Engineer: The target is a Nudix hydrolase domain-containing protein from Candidatus Woesebacteria: MGEGKTKKPLKREFSAGGVVFKRVKVLWLIIKPTGTDRWQLPKGKIDEGESSEKTAVREVEEEGGIRAKVIQKIGSEQFFFFFEGNRILKTVLFYLMEYISGNPKNHDKEVSESIFLDFNEALDKLTFKNEKEILKKAKELFERPVPSESWHLPL

The starting antibody Fv, numbered sequentially along VH and along VL, is: VH: DVQLVESGGGLVQPGGSRKLSCAASGFKFSGYWMHWVRQAPEMGLEWVAYIGYDGDNKYYGDTVKGRFTISRDNPKNTLFLQMTSLRSEDTAMYYCARAGGDEFQSFGAFDYWGQGTSVTVSS VL: NIMLTQSPSSLAVSAGERVTMSCKSTQSLYESDIKINFLAWYQQKPGQSPKLLIYWASTRYSGVPDRFTGSGSGTDFTLTINSVQPEDLAVYYCHQSSDGFTFGGGTKLEIK

The two are predicted to dock like this:
Amino acid sequence: MGEGKTKKPLKREFSAGGVVFKRVKVLWLIIKPTGTDRWQLPKGKIDEGESSEKTAVREVEEEGGIRAKVIQKIGSEQFFFFFEGNRILKTVLFYLMEYISGNPKNHDKEVSESIFLDFNEALDKLTFKNEKEILKKAKELFERPVPSESWHLPL
Amino acid sequence: DVQLVESGGGLVQPGGSRKLSCAASGFKFSGYWMHWVRQAPEMGLEWVAYIGYDGDNKYYGDTVKGRFTISRDNPKNTLFLQMTSLRSEDTAMYYCARAGGDEFQSFGAFDYWGQGTSVTVSS
Amino acid sequence: NIMLTQSPSSLAVSAGERVTMSCKSTQSLYESDIKINFLAWYQQKPGQSPKLLIYWASTRYSGVPDRFTGSGSGTDFTLTINSVQPEDLAVYYCHQSSDGFTFGGGTKLEIK
């Protein structure tokens, strides 16, 4: 009988990433992590003391090989997984970002490919269903910039 | 069509060993947490172990910790359970189960189960 | 460990009747920040492996008929079959994933 044992708390992880576009020949950045067959948006864990915006800029530079500026917040996604017996709620904040400079080939070693593609190619290539929805929302905001408030993908 | 097919069960003596396999098809196996769950007539359903989609994140139930090892071969779409130091209370139907949710997620329930493979530990 | 107690252990009803069955947990399965109960329901027909019906206490899994409804929160949960069909003959299990993974003892449903 396990009565009296304290239930493990829900653990939370926070990440931030960017949906980066080039304005000329409107193209969108996606990356392929080293050792995987999956394509994703650049993102990573928020470092202690770092804002989510700064995290998005940093991860885009590290994983994408390029510098970009934040235009506005797109929204977030949340999902669950289990790690070492703990439930983890992961939250990823995404920013719409505009390319400034750099070459995607300058990505770090954690990524094997970084590439700008047109919207339909990027959408088809992205592995994660949630990131496809983030990319769609990014395109909407690119075409009709409006103040974005707390848009979230449902769990 | 998602399919999970267990094999490797059978009769084994107490203290013996057995390795179970689960062949997966119809989905991207490397994107899902996988579980072993067992069912005994008198004890019902008992969760045994899980393994993360990349093979490193492993966790075991208290009754099997230290005796069972979960593993996976993602290129071959196969999940394994290595059982050692088997006891009579390990007698059960062993199911391979997929964690429900989108790829790389888990909503805490098992959306597909195999047909099971039977393990009987008897002198 | 979180223990789950299901009741009744068995019941028999006529086709078309409404059925309810209970699952009670020794600890709350509710996470207030996200408003989710980590409880699922499975159906196991004779000679078959379990099939997922409900997760997060009340979310119907894809392809599950509308007559299956999950409700409850915290420590008390209910599975309801609004109009029982002959093919609903099964054992129904609840399952928690709030801390570890634990199953209830099952409720056997028979059709008169």

Analyst: All structures and binding effects here are predictions, not measurements, and may be mistaken.

Engineer: Would VH Tyr50Gly be a gain or a loss for binding?

Analyst: A large predicted loss. VH Tyr50 rests against target Phe82 and hydrogen-bonds to the backbone of Glu84 and Gly85. Glycine has neither ring nor hydroxyl, which may be why the mutant cannot be placed reliably.

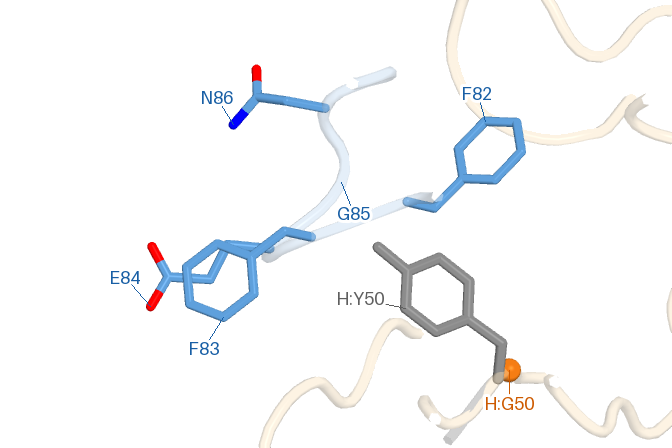
VH Tyr50Gly overlaid on the parent pose near target Phe82, Glu84 and Gly85, with the old side chain gray, the new orange and the target blue. The close-ups each come from a single predicted structure, whose polar contacts are dashed; only those that persist from model to model count as bonds in the text.

Engineer: Does VH Gln105Pro make this a weaker binder?

Analyst: Stronger, by prediction, so it enters the parent sequence. Glutamine touches target Phe79, whereas proline meets Phe82. The pose shifts, bringing VH Tyr53 against target Arg38 and Phe128, although VL Ile36 leaves target Phe80. Proline may stiffen CDR-H3 in a useful shape.

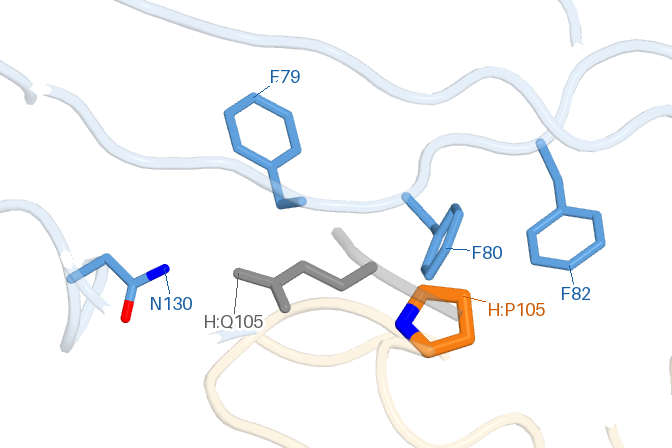
VH Gln105Pro with target Phe79, Phe80 and Phe82.

Engineer: How does VH Lys28Tyr affect the bound state?

Analyst: The modelled complex is destabilised. This CDR-H1 lysine lies against target Thr127, while tyrosine finds no lasting partner. A flexible side chain may fit here better than a ring.

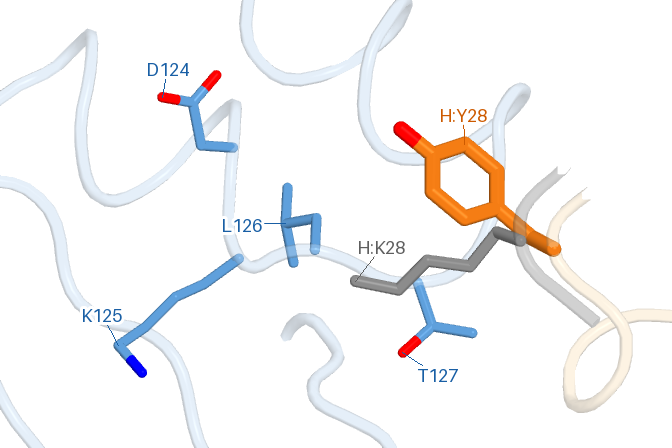
VH Lys28Tyr with target Asp124 through Thr127.

Engineer: Rate VH Phe107Met/VL Ser32Asp as a modification to binding.

Analyst: Very harmful, the prediction says. Neither position holds a steady target contact before or after, so direct contacts do not explain it. Elsewhere, VH Tyr53 loses target Arg38, while VH Phe104 gains target Gln78 and Leu89.

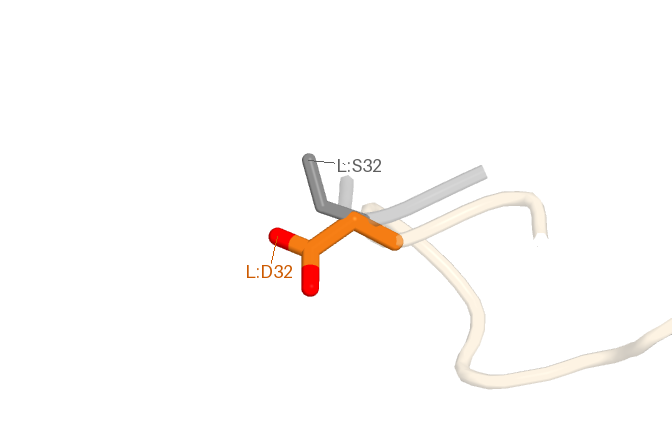
VL Ser32Asp, with no target residue near enough to draw.

Engineer: Evaluate the effect of VH Tyr59Gln/VL Tyr30Phe/VL Phe101Lys on affinity.

Analyst: Predicted affinity falls sharply. In the parent, VH Tyr59 touches target Glu84 and Gly85, the VL Tyr30 backbone bonds to target Lys7, and VL Phe101 meets target Phe82. The mutant has no dependable pose. A charge beside Phe82 could be costly, but no mutation is isolated.

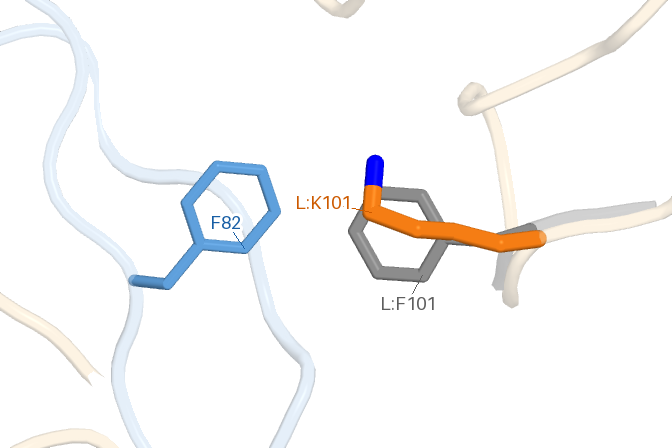
VL Phe101Lys overlaid on the parent pose beside target Phe82.

Engineer: Would VH Asp102Ser/VL Ile36Asp/VL Phe38Met be a gain or a loss?

Analyst: A heavy computed loss, with the pose left uncertain. The mutations remove the VH Asp102 salt bridge to target Lys129 and the VL Phe38 ring against target Phe80 and Arg87. VL Ile36 only grazes target Leu155, but any of the three could contribute.

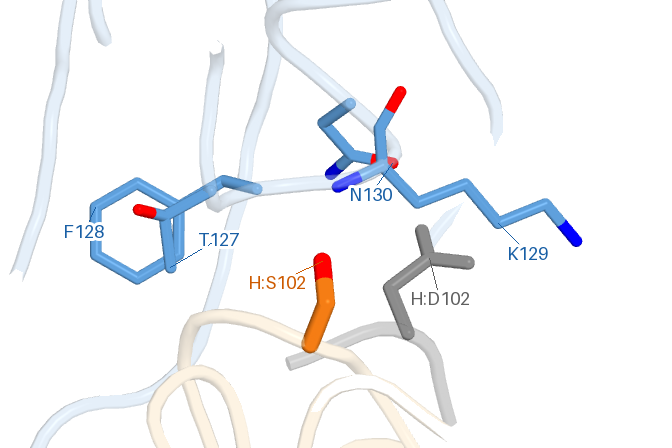
VH Asp102Ser overlaid on the parent pose near target Thr127 through Asn130.

Engineer: Can you tell me whether VH Ser30Tyr weakens binding?

Analyst: Predicted binding is about equivalent, so the parent sequence stays. Serine skims target Asp37 and Thr127; tyrosine presses against both and Arg38. However, VH Lys28 loses target Thr127, perhaps offsetting the added contact.

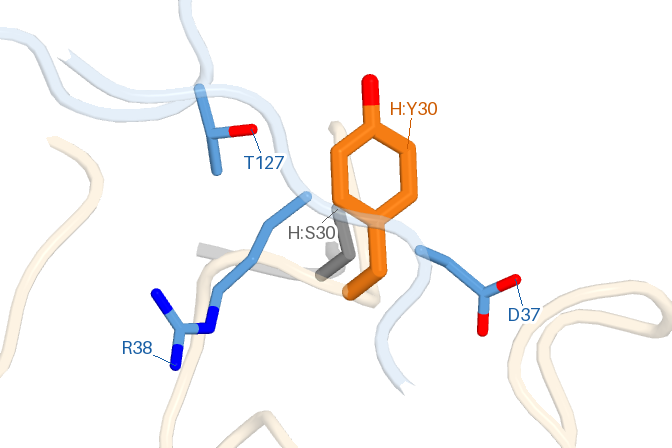
VH Ser30Tyr with target Asp37, Arg38 and Thr127.

Engineer: How would you characterise the impact of VH Glu103Gly/VH Phe110Met on the bound state?

Analyst: It is predicted to be stabilised, and both mutations are kept. Glutamate touches target Phe128 and Lys129, contacts that glycine gives up, and neither residue at VH 110 steadily touches the target. The pose shifts, adding hydrogen bonds from VH Ser30 to target Asp37 and from VH Tyr50 to the target Phe82 backbone. CDR-H3 may settle more easily, though neither mutation can be credited alone.

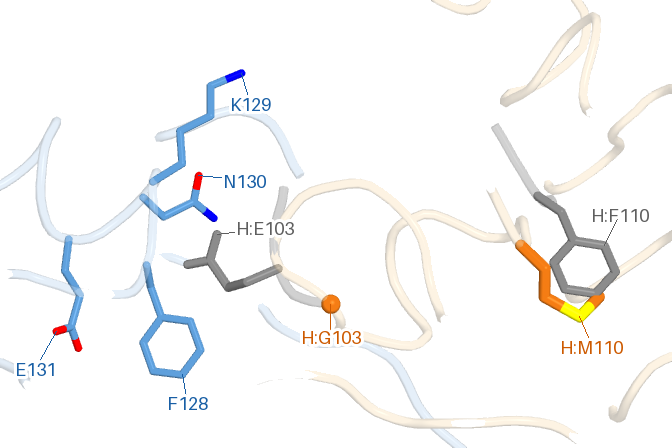
VH Glu103Gly/VH Phe110Met with target Phe128 through Glu131.

Engineer: How do you rate VH Gly55Asp/VH Phe107Met/VL Ser32Asp for binding?

Analyst: Beneficial, as modelled, and all three join the parent sequence. Methionine reaches target Phe79, where phenylalanine had no stable contact; the other two positions remain without steady partners. VH Phe107Met/VL Ser32Asp fared badly earlier, so the difference could lie in VH Asp55, the altered parent, or both.

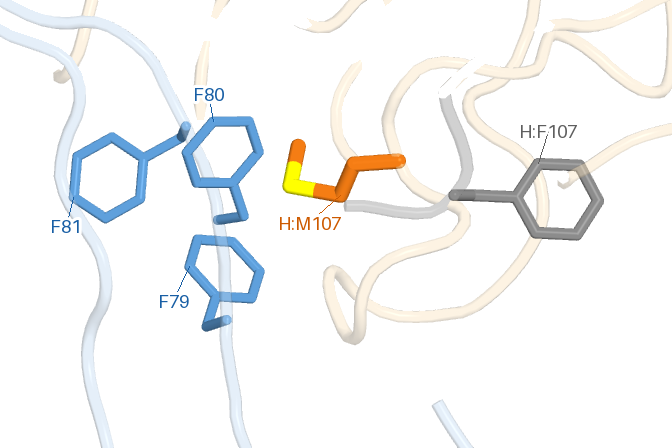
VH Phe107Met with target Phe79, Phe80 and Phe81.

Engineer: What does VL Asp99Trp do to affinity?

Analyst: Computed affinity drops steeply. This CDR-L3 aspartate sits among target Lys7, Lys8 and Arg87, forming a salt bridge with Lys8 and a hydrogen bond to its backbone. Tryptophan still touches all three and adds target Gly2, but loses both bonds. Charge seems to matter more than bulk in this basic patch.

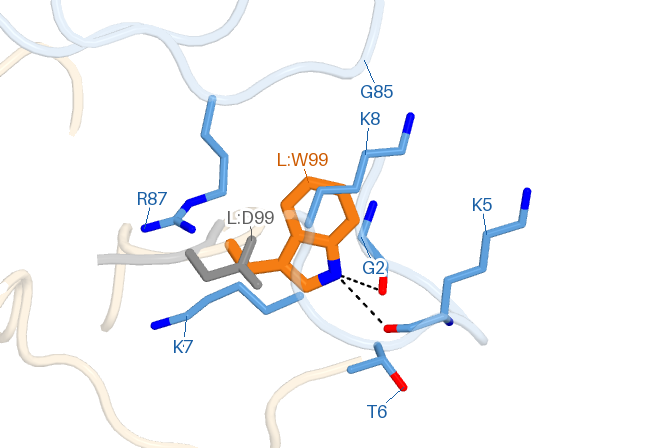
VL Asp99Trp with target Gly2, Lys7, Lys8 and Arg87.

Engineer: Is VH Tyr59Lys a gain or a loss for binding?

Analyst: An expected loss. The CDR-H2 tyrosine now leans on target Phe82, and lysine keeps no steady contact. An aromatic ring probably suits that nonpolar neighbour better than a charge.

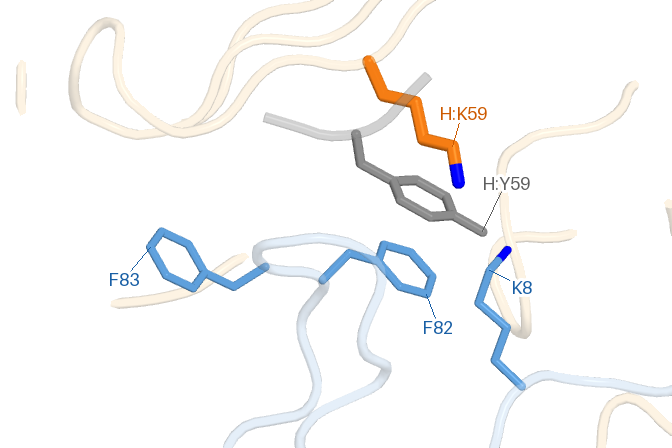
VH Tyr59Lys with target Lys8, Phe82 and Phe83.

Engineer: Is the binder weaker with VL Ser98Ala/VL Asp99Tyr?

Analyst: Yes, much weaker in the prediction. Alanine retains the backbone bond to target Arg87 but loses serine's hydrogen bond to Lys7. Tyrosine touches only target Lys7, giving up the Lys8 salt bridge. This again suggests the acid matters, although both mutations may contribute.

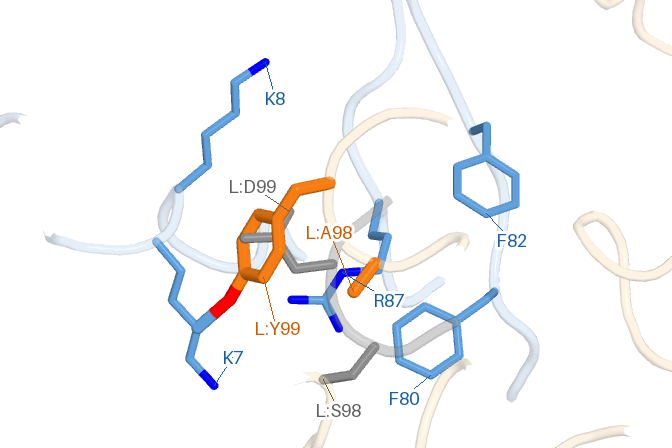
VL Ser98Ala/VL Asp99Tyr with target Lys7, Lys8 and Arg87.

Engineer: What happens to the bound state with VL Trp56Asp?

Analyst: It is greatly destabilised in the model. Neither residue at this CDR-L2 position steadily contacts the target, so the cause is unclear. VH Lys28 and VH Ser30 lose their bonds to target Asp37 and Arg38, suggesting an indirect effect.

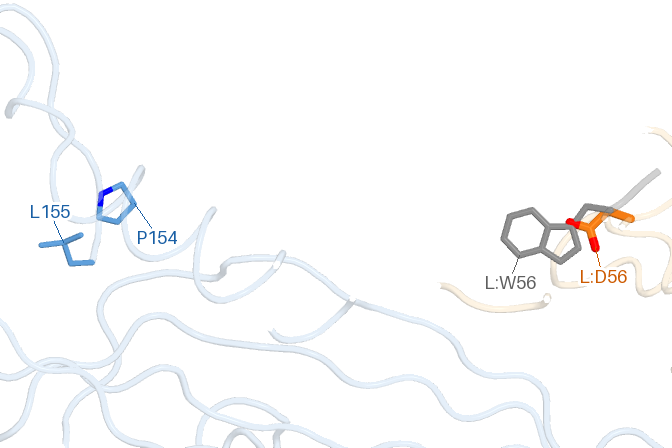
VL Trp56Asp with target Pro154 and Leu155.

Engineer: Rate VH Asp54Gly as a change to binding.

Analyst: It is predicted to be very harmful. The CDR-H2 aspartate forms a salt bridge with target Arg38, which glycine cannot replace, and the VH Ser30 backbone also loses its bond to that arginine. The charge pair plausibly anchors this edge of the interface.

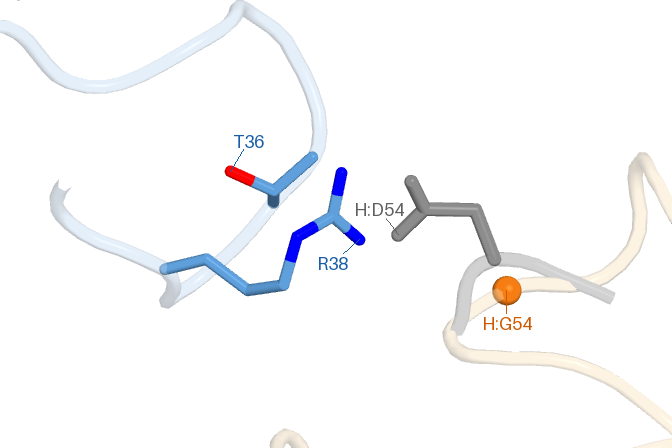
VH Asp54Gly with target Thr36 and Arg38.

Engineer: Which design comes out best overall?

Analyst: The one carrying VH Gly55Asp/Glu103Gly/Gln105Pro/Phe107Met/Phe110Met and VL Ser32Asp. It has a confidently modelled interface and is predicted to bind far better than the start: VH: DVQLVESGGGLVQPGGSRKLSCAASGFKFSGYWMHWVRQAPEMGLEWVAYIGYDDDNKYYGDTVKGRFTISRDNPKNTLFLQMTSLRSEDTAMYYCARAGGDGFPSMGAMDYWGQGTSVTVSS VL: NIMLTQSPSSLAVSAGERVTMSCKSTQSLYEDDIKINFLAWYQQKPGQSPKLLIYWASTRYSGVPDRFTGSGSGTDFTLTINSVQPEDLAVYYCHQSSDGFTFGGGTKLEIK

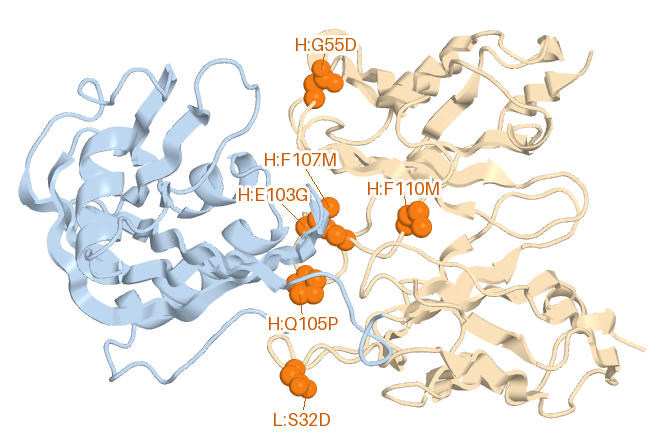
The final complex, with the target pale blue, the binder pale orange and side chains that differ from the start as orange spheres.

Engineer: What does this target want from a binder?

Analyst: The predictions favor aromatic or nonpolar side chains along its phenylalanine-rich strand. VH Met107 covers target Phe79, VL Ile34 and VL Phe38 cover Phe80, VH Trp33 covers Phe81, and VH Tyr59 and VL Phe101 cover Phe82, whose backbone bonds to VH Tyr50.

Around that core, they favor acids facing the target's basic residues: VH Asp54 at Arg38, VH Asp102 at Lys129, VL Asp99 at Lys8, VL Glu31 at Lys7 and Arg87, and VL Asp33 at Arg12. VH Ser30 and VL Ser98 add hydrogen bonds. In CDR-H3 they favor VH Pro105 and the VH Gly103/Met110 pair, possibly for loop shape.

They argue against removing the salt-bridging acids, replacing the rings near target Phe82 with glycine or lysine, and assuming that a residue without steady contacts, such as VL Trp56, is free to change.